# A minibinder against a DUF4926 domain-containing protein

The target was a DUF4926 domain-containing protein from Betaproteobacteria, possibly a single domain of it. Its site comprised a short helix, neighbouring strands and the loops around them.

Target sequence: MEIEVGKIGKIVAGQEQGCYVKVIDDEVNTGGFLILTATAPDMLAGFDSWVEDREILQRFFEEAEWLIEWERD

Starting binder, 82 residues: SREVRERFENIRRMIAVRRDRLYAAIDDPELRRRVEALERRIDELEAQGLSLEEAKRALRRVVRDFFALADSYPGFRGPEVQ

Predicted starting complex, target first:
């Protein structure tokens, strides 16, 4: 599956279906990736997780069983 | 160096925000002791005068340990994915 870092995606299948996800490359602050989830597309209220590298990021998405519809630009 | 100082500040801020959420949801002295131990580790690491790359590696372990601690409490991140 493809993860579009920096874009907002809609979770169309998997855990938290119907919610939104955004992955932030947080190298300059924490050295890893932040994974934000929220019930609304403005991403203002929700939860975050952290993973230390891209390999673990891929596993995080796989374990959630997510199918994501990423925004276009 | 400035970059090292900024890295430590960013990690402290990230932990402080999430710590406050944990403390608001969970009244457990053991949680407080373990978070305080992680915060002391950050202070000790800063005192060592690490290079930027050394600081990045050491702080990554602190962040990993913090999220592992948070994950050990039900409800902090949601059921299975958070």
């Amino acid at each position: 599956m493809e993860i579009e870092v920096g874009k907002i995606g809609k979770i169309v299948a998997g855990q938290e279906q119907g919610c939104y996800v955004k992955v932030i490359d947080d190298e300059v602050n924490t050295g890893g990736f932040l994974i934000l989830t929220a019930t609304a597309p403005d991403m203002l209220a929700g939860f975050d997780s952290w993973v230390e590298d891209r390999e673990i990021l891929q596993r995080f998405f796989e374990e959630a069983e997510w199918l994501i519809e990423w925004e276009r630009d | 160096s400035r970059e090292v100082r900024e890295r430590f500040e960013n990690i402290r801020r990230m932990i402080a925000v999430r710590r406050d959420r944990l403390y608001a949801a969970i009244d457990d002295p053991e949680l407080r002791r373990r978070v305080e131990a992680l915060e002391r580790r950050i202070d000790e690491l800063e005192a060592q005068g690490l290079s930027l790359e050394e600081a990045k590696r050491a702080l990554r372990r602190v962040v990993r340990d913090f999220f592992a601690l948070a994950d050990s409490y039900p409800g902090f991140r949601g059921p299975e994915v958070q």

All structures and outcomes here were computed, and none was confirmed by experiment. Each mutant was made from, and compared with, the best design so far.

## Binder helix 3 and the target strand

The V63A/F67Y mutant ranked about level with the start and was set aside. Binder Ala63 touched target Thr30 as well as Trp50, the valine's partner. Binder Tyr67 kept the phenylalanine's contact with target Trp50, left Ser49 and hydrogen-bonded to Asp48 as the pose shifted.

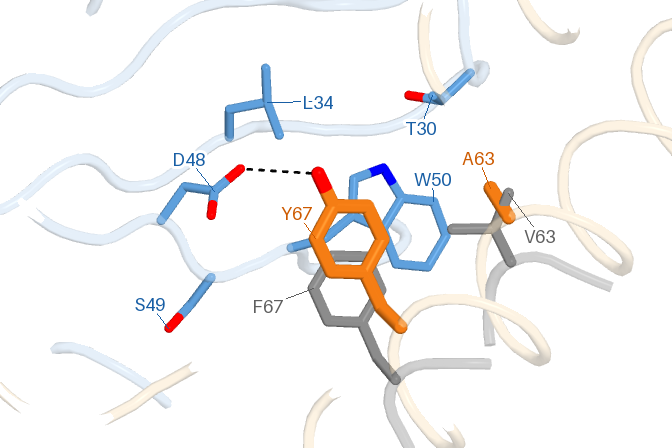
V63A and F67Y, with old side chains in gray, new ones in orange and target residues, including Thr30, Asp48 and Trp50, in blue. Only one of the repeated predictions is pictured each time, with dashes for its possible hydrogen bonds; the text counts only contacts that most of the models share.

With F67L and V81Q, predicted binding was weaker. Binder Phe67 had rested against target Ser49 and Trp50, while binder Val81 had no consistent partner. The mutant could not be placed reliably. Loss of the aromatic ring was a plausible cause, but neither change was tested alone.

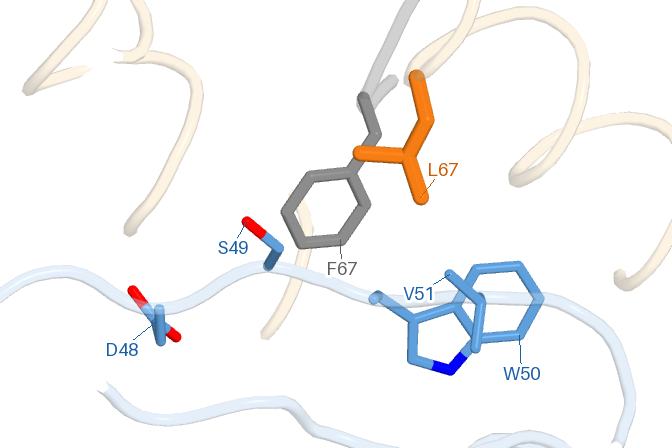
F67L beside target Ser49 and Trp50.

Pairing F67Y with R77N left predicted binding much the same, and the start was retained. Binder Tyr67 preserved the packing on target Ser49 and Trp50 and added a hydrogen bond to Asp48. Binder Asn77 lost the arginine's hydrogen bond to target Ser49, so gain and loss may have cancelled.

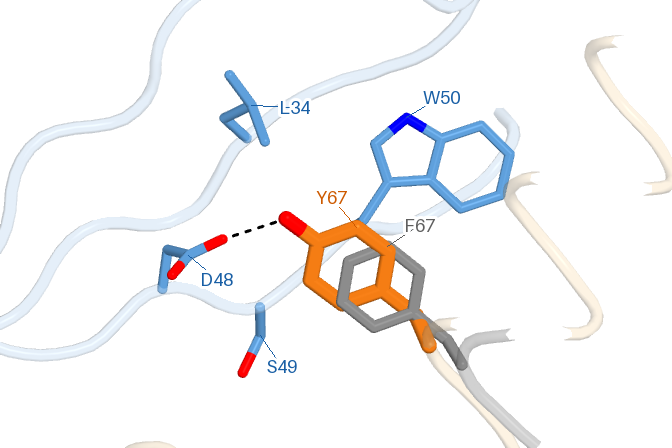
F67Y beside target Asp48, Ser49 and Trp50.

R60K and A70R together strengthened the modelled interaction, and both were carried forward. Binder Arg60 had only grazed the target, whereas Lys60 hydrogen-bonded to the backbone of target Gly31 and Glu52 and lay against Trp50. Binder Arg70, replacing an alanine with no stable contact, formed a salt bridge and a backbone hydrogen bond with target Asp48. The pose moved, and contacts with target Ser49 were lost. Both positive side chains seemed suited to this acidic surface, but their contributions were not separated.

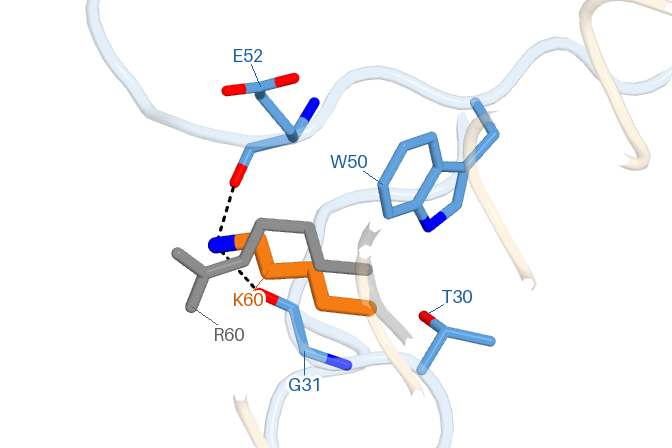
R60K beside target Gly31, Trp50 and Glu52.

## Binder helix 1 and the binder strand

R18V was predicted to diminish binding. Binder Arg18 had formed a salt bridge with target Asp48, while the short, uncharged valine found no lasting partner. The pose shifted and binder Arg70 lost its own bridge to that aspartate, suggesting that Arg18 helped hold the arrangement together.

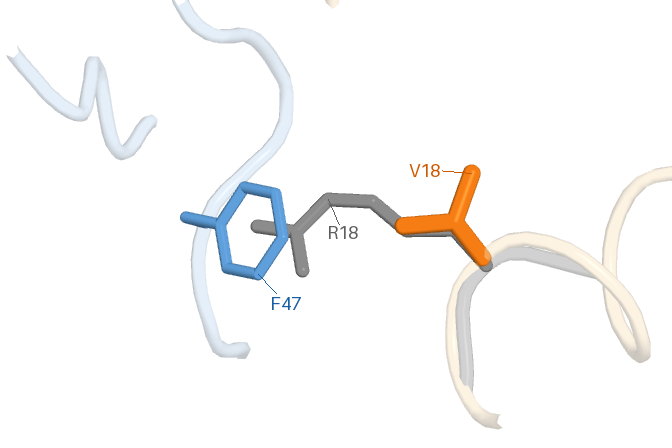
R18V near target Phe47, with the old binder overlaid on the new pose.

G78A made little difference to the ranking and was not kept. Binder Gly78 had skimmed target Phe47, and in a shifted pose alanine only brushed Gly46, Phe47 and Asp48. Its methyl group apparently found little to fill.

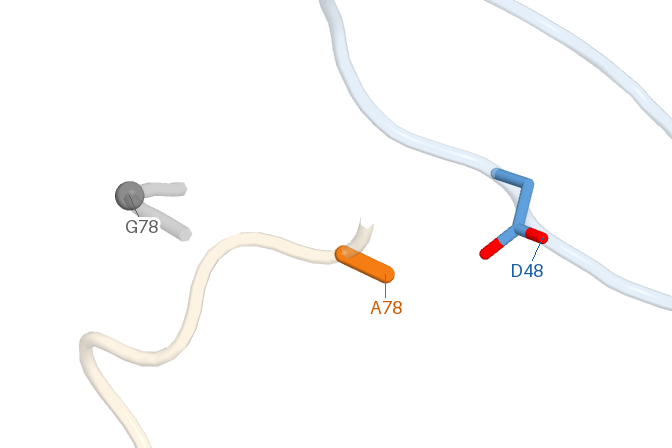
G78A near target Asp48, with the old binder overlaid on the new pose.

N10Y ranked higher and joined the best design so far. Binder Asn10 had hydrogen-bonded to target Asn29; tyrosine gave up that bond but stayed against the residue, perhaps offering a broader packing surface. Elsewhere, binder Pro79 met target Trp66 and binder Glu80 approached the like-charged target Glu63, so the cause was not necessarily local.

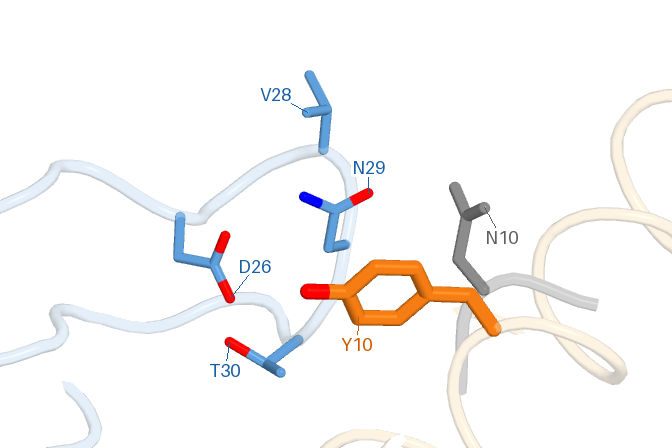
N10Y beside target Val28, Asn29 and Thr30.

## Around target Thr30 and Trp50

The modelled interaction got weaker with V63I. Binder Ile63 sat against target Thr30 and Trp50 just as valine had, but binder Pro79 lost its contacts with target Phe60 and Trp66. The extra bulk may have altered the binder's seating, although the local contacts did not explain the result.

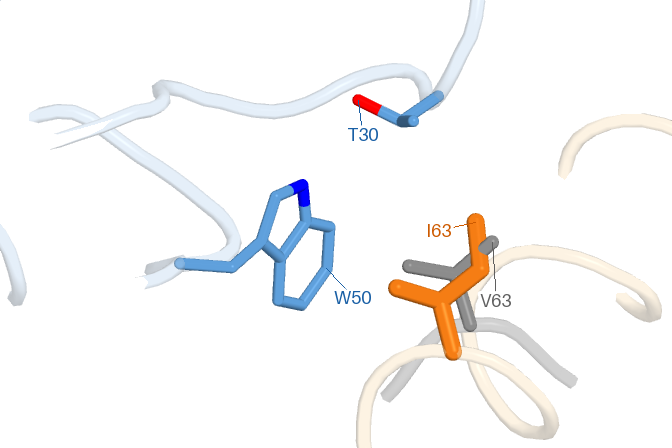
V63I beside target Thr30 and Trp50.

K60A ranked lower. Binder Ala60 could not make the lysine's hydrogen bonds to the backbone of target Gly31 and Glu52, and scarcely reached Trp50. As the pose moved, binder Val63 left target Thr30 and binder Arg64 left target Trp50. The lysine's length and charged tip probably anchored this part of the helix.

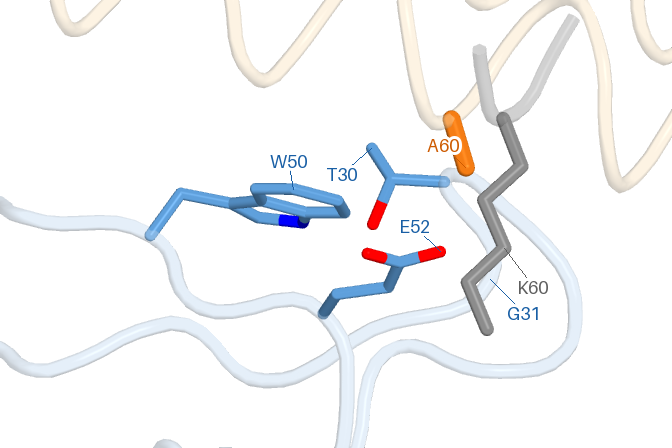
K60A beside target Gly31, Trp50 and Glu52.

Combining R18K with V63N weakened predicted binding. Binder Lys18 retained the salt bridge to target Asp48, and binder Asn63 still met target Thr30 and Trp50. However, binder Arg7 and Ile11 lost contact with target Asn29 and Thr30, respectively. A polar amide may have fitted poorly in the valine's place, but either change could have been responsible.

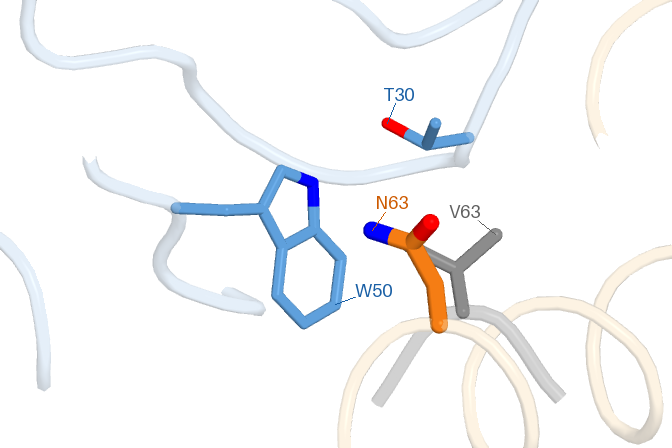
V63N beside target Thr30 and Trp50.

After M14L, the modelled interaction was essentially unchanged, so methionine stayed. Both hydrophobic side chains at binder position 14 made only glancing contact with target Thr30, which presumably left little to gain or lose.

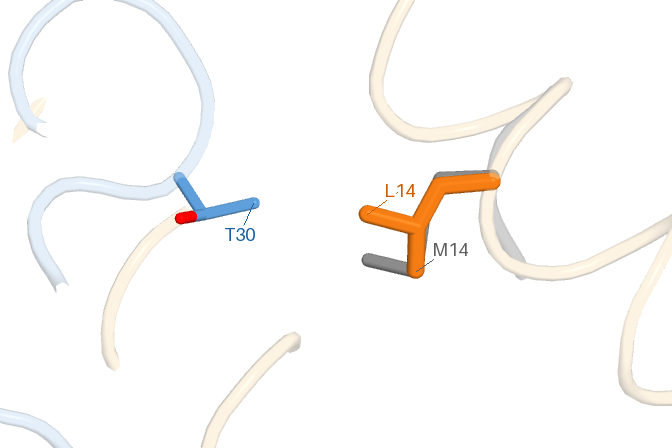
M14L beside target Thr30.

## The flanks of the interface

E80Y was predicted to boost binding greatly and was carried forward. Binder Glu80 had sat near another negative charge, target Glu63. In a shifted pose, Tyr80 nestled against target Leu36, Met43, Ala45, Gly46 and Phe47. It also hydrogen-bonded to the Met43 backbone and paired its own backbone with Gly46.

Binder Arg77 gained a salt bridge to target Glu16, a hydrogen bond to Thr37 and packing against Phe47, while binder Pro79 left target Phe60 and Trp66. Exchanging a repelled charge for a ring on a largely nonpolar patch probably settled this whole segment.

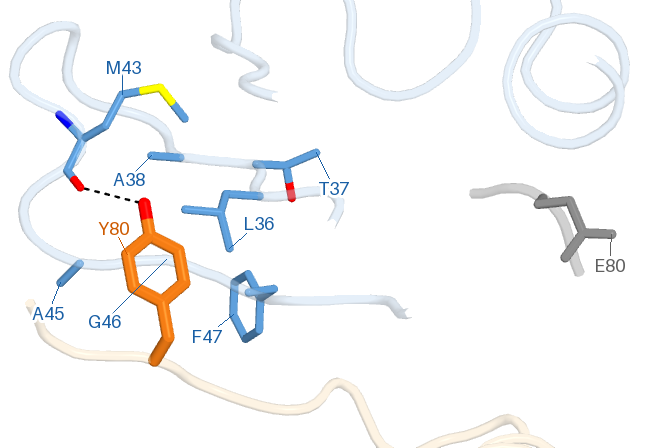
E80Y among target Leu36, Met43, Gly46 and Phe47, with the old binder overlaid on the new pose.

Y10R made predicted binding far weaker. Binder Tyr10 had leaned on target Asn29, and a flexible, charged chain may have been a poor substitute for its ring. The mutant had no dependable pose from which to read new contacts.

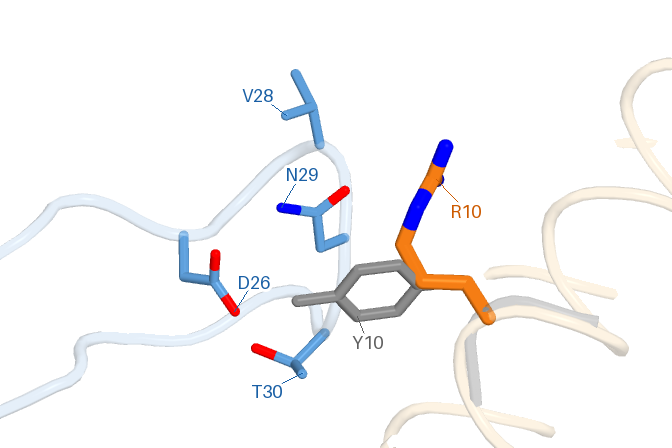
Y10R near target Asn29, with the mutant overlaid on the earlier design's pose.

Y10R together with Y80F ranked lower than the best design so far. Here binder Arg10 both touched and hydrogen-bonded to target Asn29. Binder Phe80 kept the tyrosine's packing and backbone pairing but, lacking a hydroxyl, lost the bond to target Met43. Why this pair fell less than Y10R alone remained unclear.

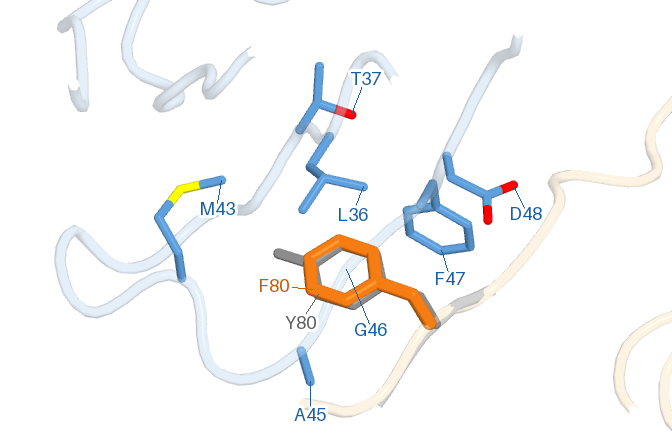
Y80F among target Leu36, Met43, Gly46 and Phe47.

Predicted binding held about steady with Y10N and R64V, and neither was kept. Binder Asn10 hardly reached target Asn29, where tyrosine had packed. Binder Val64 stayed against target Trp50 but lost the arginine's salt bridge to Glu52. Binder Arg61 took over that bridge, possibly compensating.

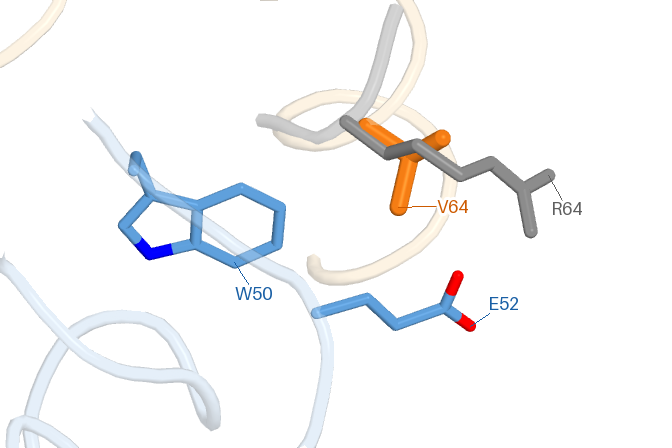
R64V beside target Trp50 and Glu52.

The R7K mutant ranked about the same and was not adopted. Binder Lys7 kept the arginine's hydrogen bonds to the backbone of target Val28 and Asn29 but no longer packed against Asn29, suggesting that either long donor could serve.

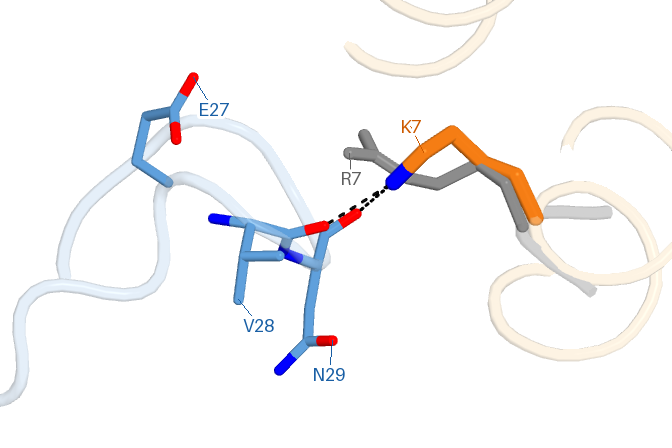
R7K beside target Glu27, Val28 and Asn29.

## The whole interface

The best design overall carried N10Y, R60K, A70R and E80Y. It ranked far higher than the start, and its interface was confidently predicted.

Final sequence: SREVRERFEYIRRMIAVRRDRLYAAIDDPELRRRVEALERRIDELEAQGLSLEEAKRALKRVVRDFFALRDSYPGFRGPYVQ

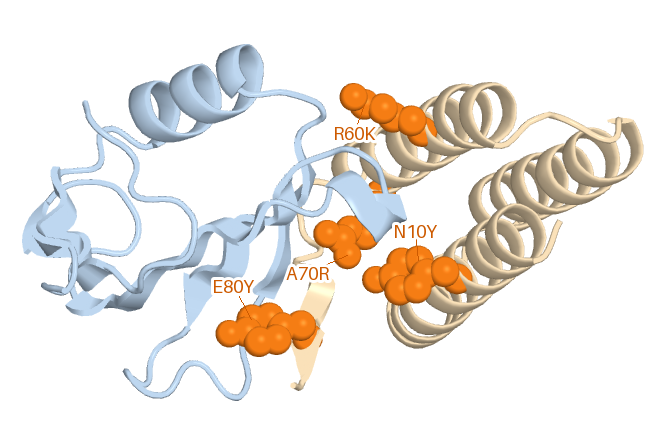
The final complex, with the target in pale blue, the binder in pale orange and side chains that differ from the start as orange spheres.

The predictions most clearly favored tyrosine at binder position 80, covering the target's Leu36, Met43 and Phe47 patch from a strand paired with the target backbone. They also favored long, positive side chains: binder Arg18 and Arg70 at target Asp48, binder Lys60 at the backbone of target Gly31 and Glu52, and binder Arg77 at target Glu16.

Against target Trp50, the preferred binder residues were a compact nonpolar one at position 63 and, apparently, an aromatic one at 67. Near target Asn29, binder position 7 accepted arginine or lysine, and position 10 favored tyrosine, although asparagine was tolerated alongside R64V.

In the binder, the predictions argued against glutamate at 80, arginine at 10, isoleucine at 63 and short side chains at 18 or 60. Leucine at 67 and asparagine at 63 were also suspect, but only on the evidence of double mutants.